Target, 2-amino-4-hydroxy-6-hydroxymethyldihydropteridine diphosphokinase from an Actinomycetota bacterium: MIAIISIGSNLGDRHDYLQFAVDQIAATSKTLITKVSSVYETAPQIVLDQPNFLNAIIEVESELTPLALLAELKKIEIAAKRERGIPNGPRTLDTDIIYCSESLVSTEELQLPHPRADQRQFVLLPWLEIDPNAVLGDKGSVADLSAKLGDQGVIKAPGLRLV
Starting binder, an 84-residue minibinder: DDDDDDDEEEELEETIEMFEREANKIEILIAQIEFEIKNLKEKMKKEGASEEMEEFVDDLEYKLEYLKNELRELRRFIKMLKAL

The target enzyme transfers pyrophosphate from ATP to a pterin on the route to folate. The site considered here is centred on a target helix carrying L67, L70, A71, K74, K75, I78, K81 and R82. Its first half offers a greasy strip and its second half is strongly basic. Loops around it add K30, N88, P90 and R91, along with an acidic pair, E108 and E109. The binder residues discussed below lie mostly on its two long helices, called helix 1 and helix 2. All structures and outcomes reported here were computed, and none was measured in the laboratory.

### Variant M80F

M80 sits near the C-terminal end of binder helix 2. The starting design had no reliably predicted placement on the target, so no contact could be assigned to M80. The swap replaced a flexible, greasy side chain with a bulky aromatic ring. The predicted effect was negative, and the starting design remained the running best. F80 had no dependable contacts either. One possible reason is that the rigid ring was harder to accommodate than methionine.

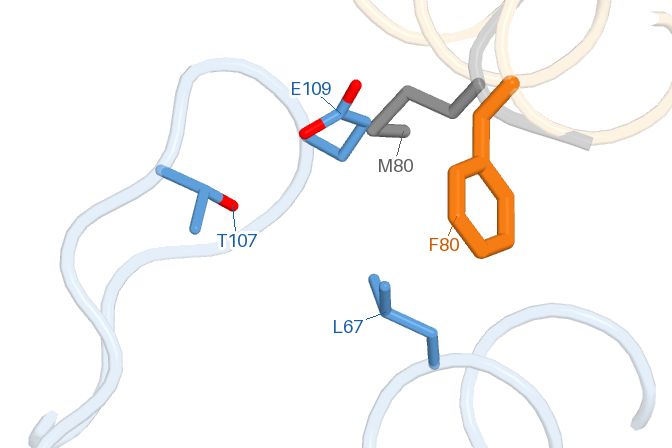
Close-up of M80F, with the old side chain in gray, the new one in orange and target residues L67, T107 and E109 in blue. Each close-up shows one of several predicted models, with close polar atoms joined by dashes; the discussion ignores those that don't recur across predictions.

### Variant F77Y

F77 lies one helical turn before M80 on binder helix 2. It too had no assignable contact in the running best, whose placement was still uncertain. The swap kept the aromatic ring and added a polar hydroxyl. The predicted effect of this variant was also negative, so F77 was retained. No trustworthy placement emerged for Y77. The added polarity may have been unwelcome on a greasy helix face, though no contacts were available to test that idea.

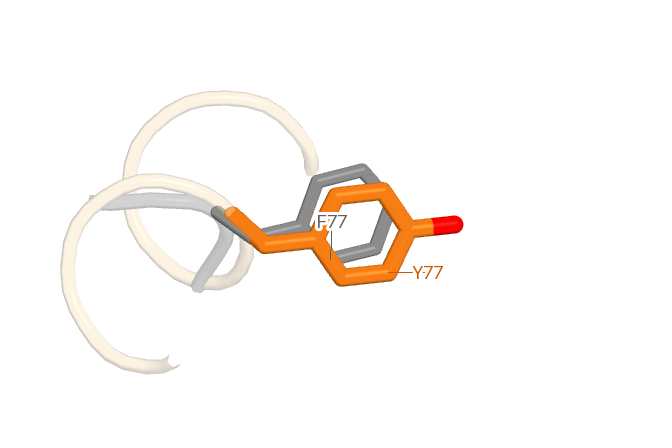
Close-up of F77Y, with the old binder laid onto the new pose and no target residue close enough to be drawn.

### Variant K25D/E73M

This variant changed both binder helices at once. On helix 1, K25D turned a positive charge into a negative one; on helix 2, E73M replaced an acid with a greasy side chain. Neither old residue had a defined partner on the target. The predicted effect was neutral, and the running best did not change. The binding arrangement stayed unresolved, so the contacts do not explain the result. Two opposing effects could have cancelled, but the paired swaps cannot show whether they did.

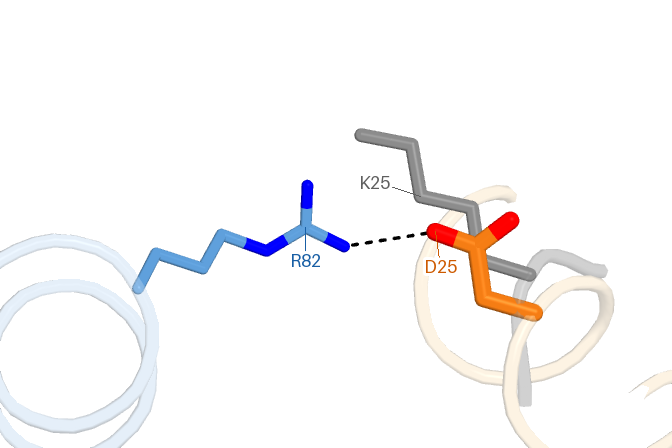
Close-up of K25D in the K25D/E73M variant, with target residue R82 drawn.

### Variant M18G

M18 is on binder helix 1, one turn before E22. Its role at the interface was undefined in the running best. The swap to glycine removed the whole side chain. This had a negative predicted effect, and M18 stayed. No reliable contacts appeared around G18. Glycine offers no greasy surface and also tends to loosen helices, so either loss may have contributed.

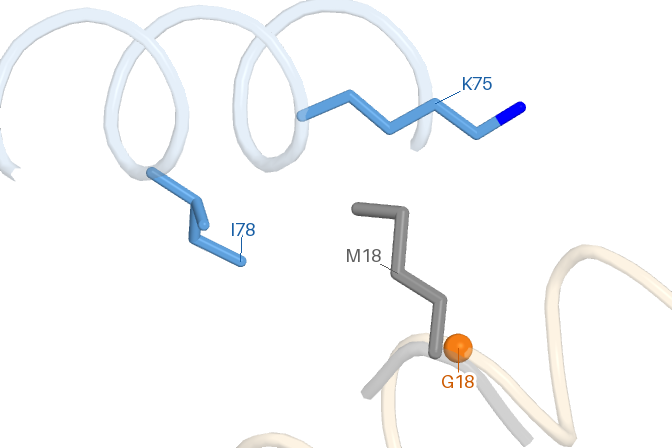
Close-up of M18G, with target residues K75 and I78 drawn.

### Variant L81Y

L81 is close to the end of binder helix 2, next to M80. With the running best still lacking a settled placement, nothing could be said about what it touched. The swap exchanged a branched aliphatic side chain for a larger aromatic one with a polar hydroxyl. The predicted effect was neutral, and L81 was kept. Y81 gained no contact that could be relied on, so the structures offer no explanation.

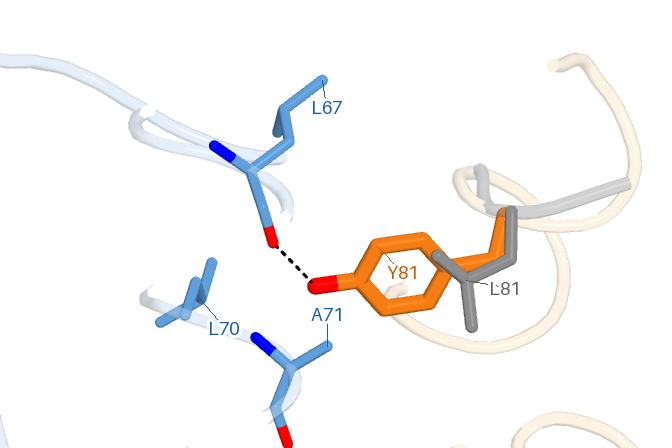
Close-up of L81Y, with target residues L67, L70 and A71 drawn.

### Variant M18Q

This variant returned to position 18 on binder helix 1, where M18 still had no defined contact. Glutamine is similar in length to methionine but ends in a polar amide, so the swap tested polarity more than size. Its predicted effect was negative, and the running best again kept M18. Q18 had no dependable placement against the target. Taken with M18G, the result is consistent with a preference for a greasy side chain here, although that remains an inference.

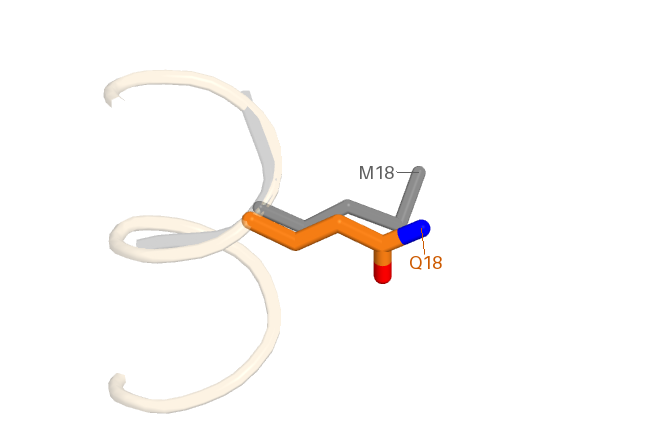
Close-up of M18Q, with the old binder laid onto the new pose and no target residue close enough to be drawn.

### Variant F77L

Position 77 on binder helix 2 was changed again, this time from phenylalanine to leucine. F77 still had no assignable partner in the running best. The swap kept the side chain greasy but removed the aromatic ring. The predicted effect was strongly positive, and F77L was carried forward. The binder now had a confidently predicted placement, with L77 resting against target residues L70 and K74. A compact aliphatic side chain probably suited this part of the helix better than an aromatic ring, with or without a hydroxyl.

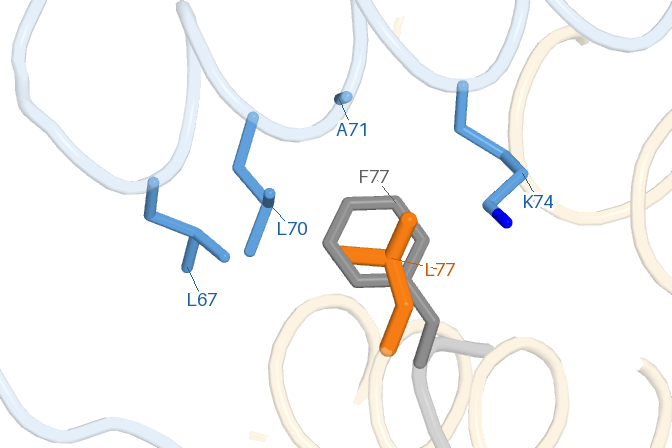
Close-up of F77L, with target residues L67, L70, A71 and K74 drawn.

### Variant D58S

D58 is near the start of binder helix 2, away from the main contact surface, and had no lasting contact with the target in the running best. The swap replaced its negative charge with a small polar group. The predicted effect was neutral, and D58 was retained. S58 made no lasting contact either. Elsewhere, binder E73 came close to target D96, an unfavorable meeting of like charges, but the overall prediction did not shift. A position this remote would be expected to matter little.

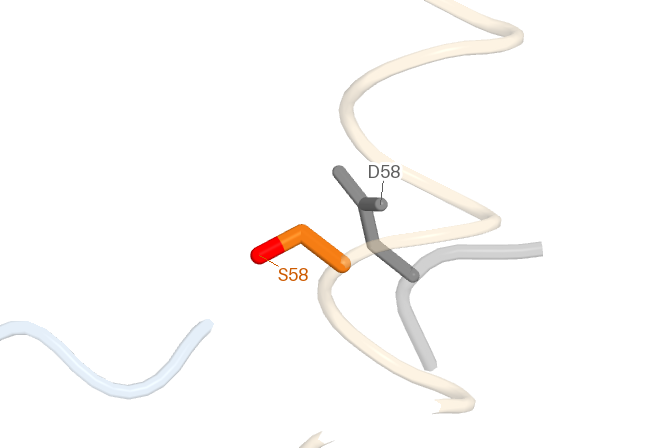
Close-up of D58S, with no target residue close enough to be drawn.

### Variant E22T

E22 is on binder helix 1, facing the basic half of the target helix. In the running best it lay against I78 and formed a salt bridge with K81. Threonine is shorter and carries no charge. The predicted effect was strongly negative, and E22 was kept. With T22 in place, the binder no longer had a reliably predicted placement. Loss of the charge pairing with K81 is the likeliest reason.

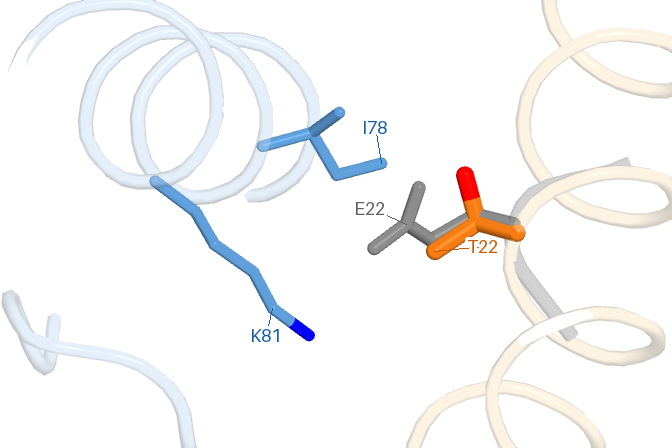
Close-up of E22T, with the variant laid onto the earlier design's pose and target residues I78 and K81 drawn.

### Variant K25H

K25 is on binder helix 1, one turn after E22, and had no lasting target contact in the running best. The swap replaced a long, positively charged side chain with a shorter ring that is mostly neutral at physiological pH. The predicted effect was positive, and K25H joined the running best. H25 made only a marginal contact with target N88, while binder E22 gained a salt bridge with R82. Less positive charge near K81 and R82 may have helped. K25D had also removed that charge without a gain, but it was paired with E73M and had no settled placement, so it does not resolve the question.

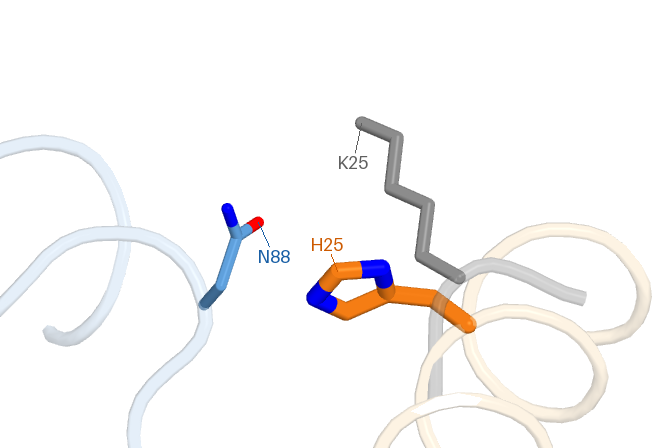
Close-up of K25H, with target residue N88 drawn.

### Variant R76K/M80A

Both swaps were on binder helix 2, one turn apart. In the running best, R76 lay against target E109, and M80 touched L67, E109 and L110. R76K preserved the positive charge, whereas M80A cut the side chain back to a single methyl group. The predicted effect was positive, and both swaps were carried forward. K76 now contacted E108 as well as E109, and A80 kept L67 and E109 but lost L110. Two salt bridges also disappeared, one between binder E73 and target K74, the other between binder K79 and target E109. Lysine's charge suits the acidic pair, but the gain cannot be assigned to either swap alone.

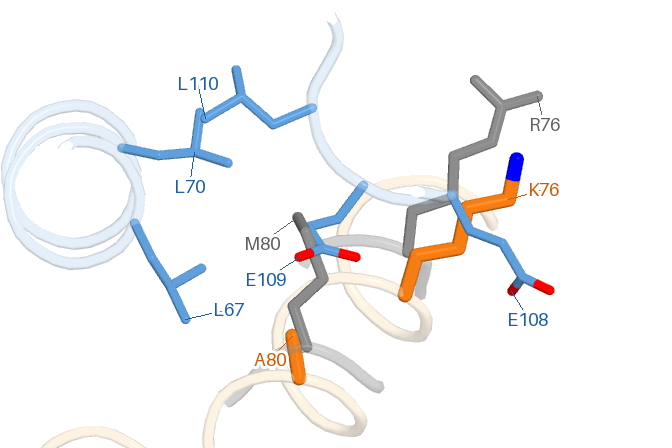
Close-up of R76K/M80A, with target residues L67, L70, E108, E109 and L110 drawn.

### Variant K63M

K63 lies in the first half of binder helix 2 and had no lasting target contact in the running best. The swap replaced its charged side chain with a greasy one of similar length. The predicted effect was negative, and K63 was retained. This came despite a new contact between M63 and target P90. The contacts therefore do not explain the loss, and the variant shows that an added greasy contact is not always predicted to help.

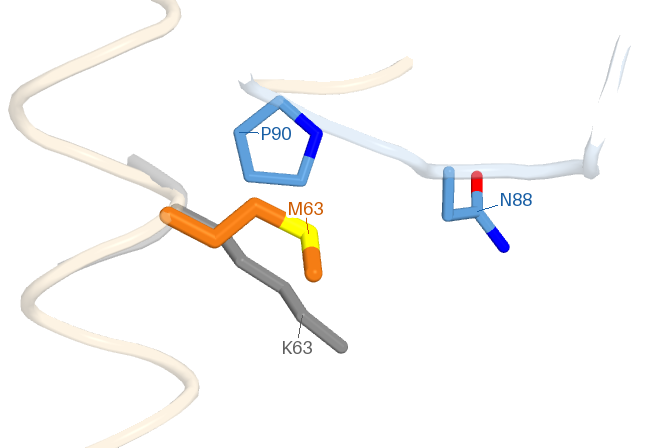
Close-up of K63M, with target residues N88 and P90 drawn.

### Variant L74I/L77M

Both leucines face the target from binder helix 2. In the running best, L74 rested against target K74, and L77 against L70 and K74. The swaps kept both positions greasy but changed their shapes. The predicted effect was strongly negative, and both leucines stayed. I74 lost its lasting contact, while M77 reached L67, L70 and A71 but no longer touched K74. Binder E73 regained a salt bridge with K74, yet K76 lost E109 and L81 lost A71. A poorer fit of the altered side chains is plausible, but the pairing leaves it unclear which swap did the harm.

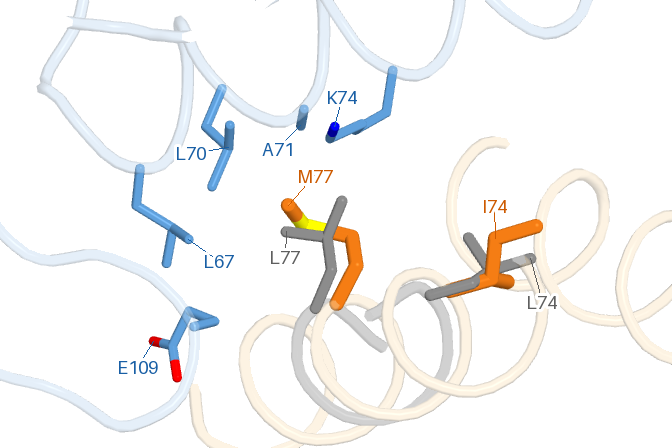
Close-up of L74I/L77M, with target residues L67, L70, A71, K74 and E109 drawn.

### Variant E22A

E22 was changed a second time. In the running best it touched I78 and formed salt bridges with both K81 and R82 of the target. Alanine favors helices but is small and uncharged. The predicted effect was strongly negative, and E22 was kept. As with E22T, the predicted placement was lost. Because alanine suits a helix well, a disrupted helix is an unlikely cause; the missing negative charge fits both results better.

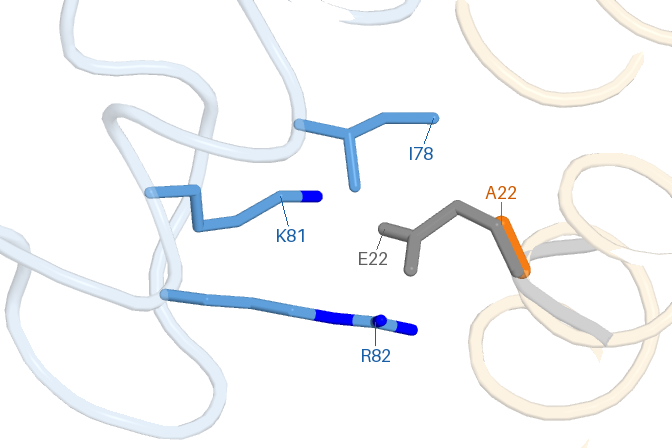
Close-up of E22A, with the variant laid onto the earlier design's pose and target residues I78, K81 and R82 drawn.

### Variant L29E

L29 is on binder helix 1, one turn beyond H25, and lay against target N88 in the running best. The swap replaced a greasy side chain with a negatively charged one. The predicted effect was neutral, and L29 was retained. E29 kept its contact with N88 and added salt bridges with K81 and R82, while the side chain of binder K63 formed a hydrogen bond to the backbone of N88. These gains might have been offset by the cost of burying or desolvating charge, but the contacts alone do not show this.

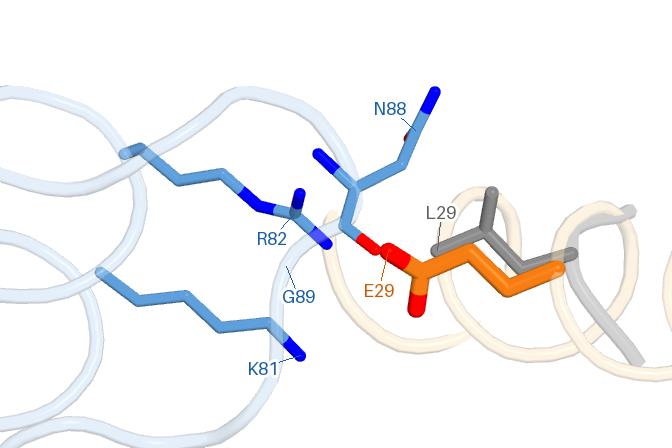
Close-up of L29E, with target residues K81, R82, N88 and G89 drawn.

### Variant R21E

R21 neighbors E22 on binder helix 1 but had no lasting target contact in the running best. The swap reversed its charge from positive to negative. The predicted effect was neutral, and R21 stayed. E21 made only a fleeting approach to target R82. Opposite charges could attract there, but such a slight contact would be expected to contribute little.

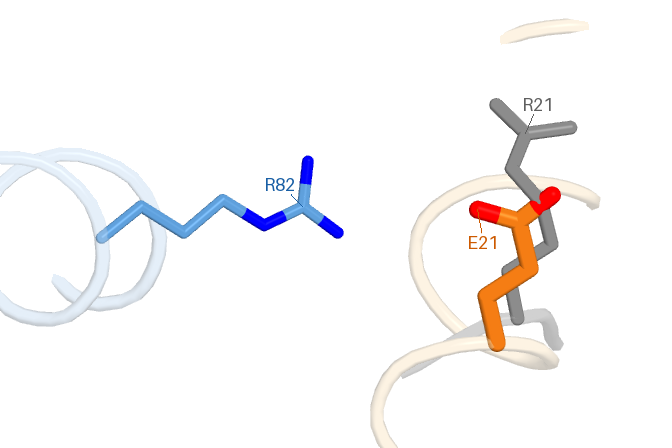
Close-up of R21E, with target residue R82 drawn.

### The overall best design

The best design combined F77L, K25H and R76K/M80A, and its predicted gain over the starting binder was large. Its interface was predicted with confidence.

Final binder: DDDDDDDEEEELEETIEMFEREANHIEILIAQIEFEIKNLKEKMKKEGASEEMEEFVDDLEYKLEYLKNELRELRKLIKALKAL

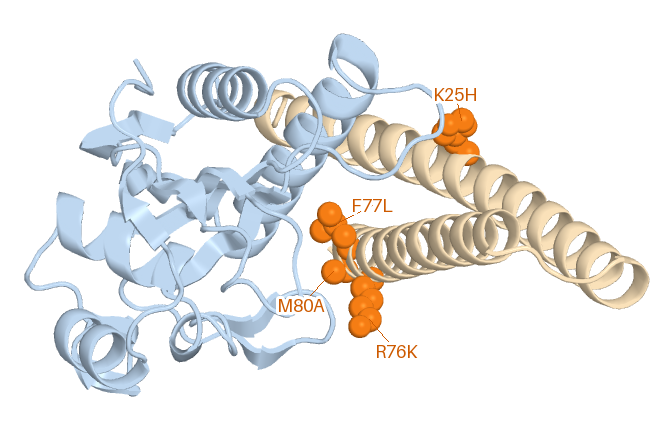
The whole final complex, with the target in pale blue, the binder in pale orange and the side chains that differ from the start shown as orange spheres.

### What this target wants from a binder

The predictions favored a greasy core flanked by matched charges. On binder helix 2, L77 met target L70 and K74, L74 met K74, and L81 met L67 and A71. Leucine was the best residue tried at 77, where phenylalanine and tyrosine fared worse. Methionine there was tested only together with L74I, so its own effect is unknown. Position 80 took alanine in the best design but did poorly with phenylalanine, which points toward a modest side chain, although alanine's share of the gain was never separated from that of R76K.

On binder helix 1, E22 had the clearest requirement. A negative charge there paired with K81 and R82, and both uncharged replacements were predicted to be very costly. M18, which touched K75, was better left greasy than made polar or removed. F19 lay across A71, K74, K75 and I78, but no variant tested it. H25 formed a hydrogen bond with N88 in the final model, and histidine was favored over lysine there. Position 29 tolerated either leucine or glutamate.

A positive charge at 76 suited the acidic pair E108 and E109, with lysine present in the best design. E70 and E73 formed salt bridges with K81 and R91 in the final model, though neither was tested on its own. The predictions advise against removing the charge at 22, placing an aromatic ring at 77 or 80, or assuming that one more greasy contact, such as M63 on P90, will improve binding.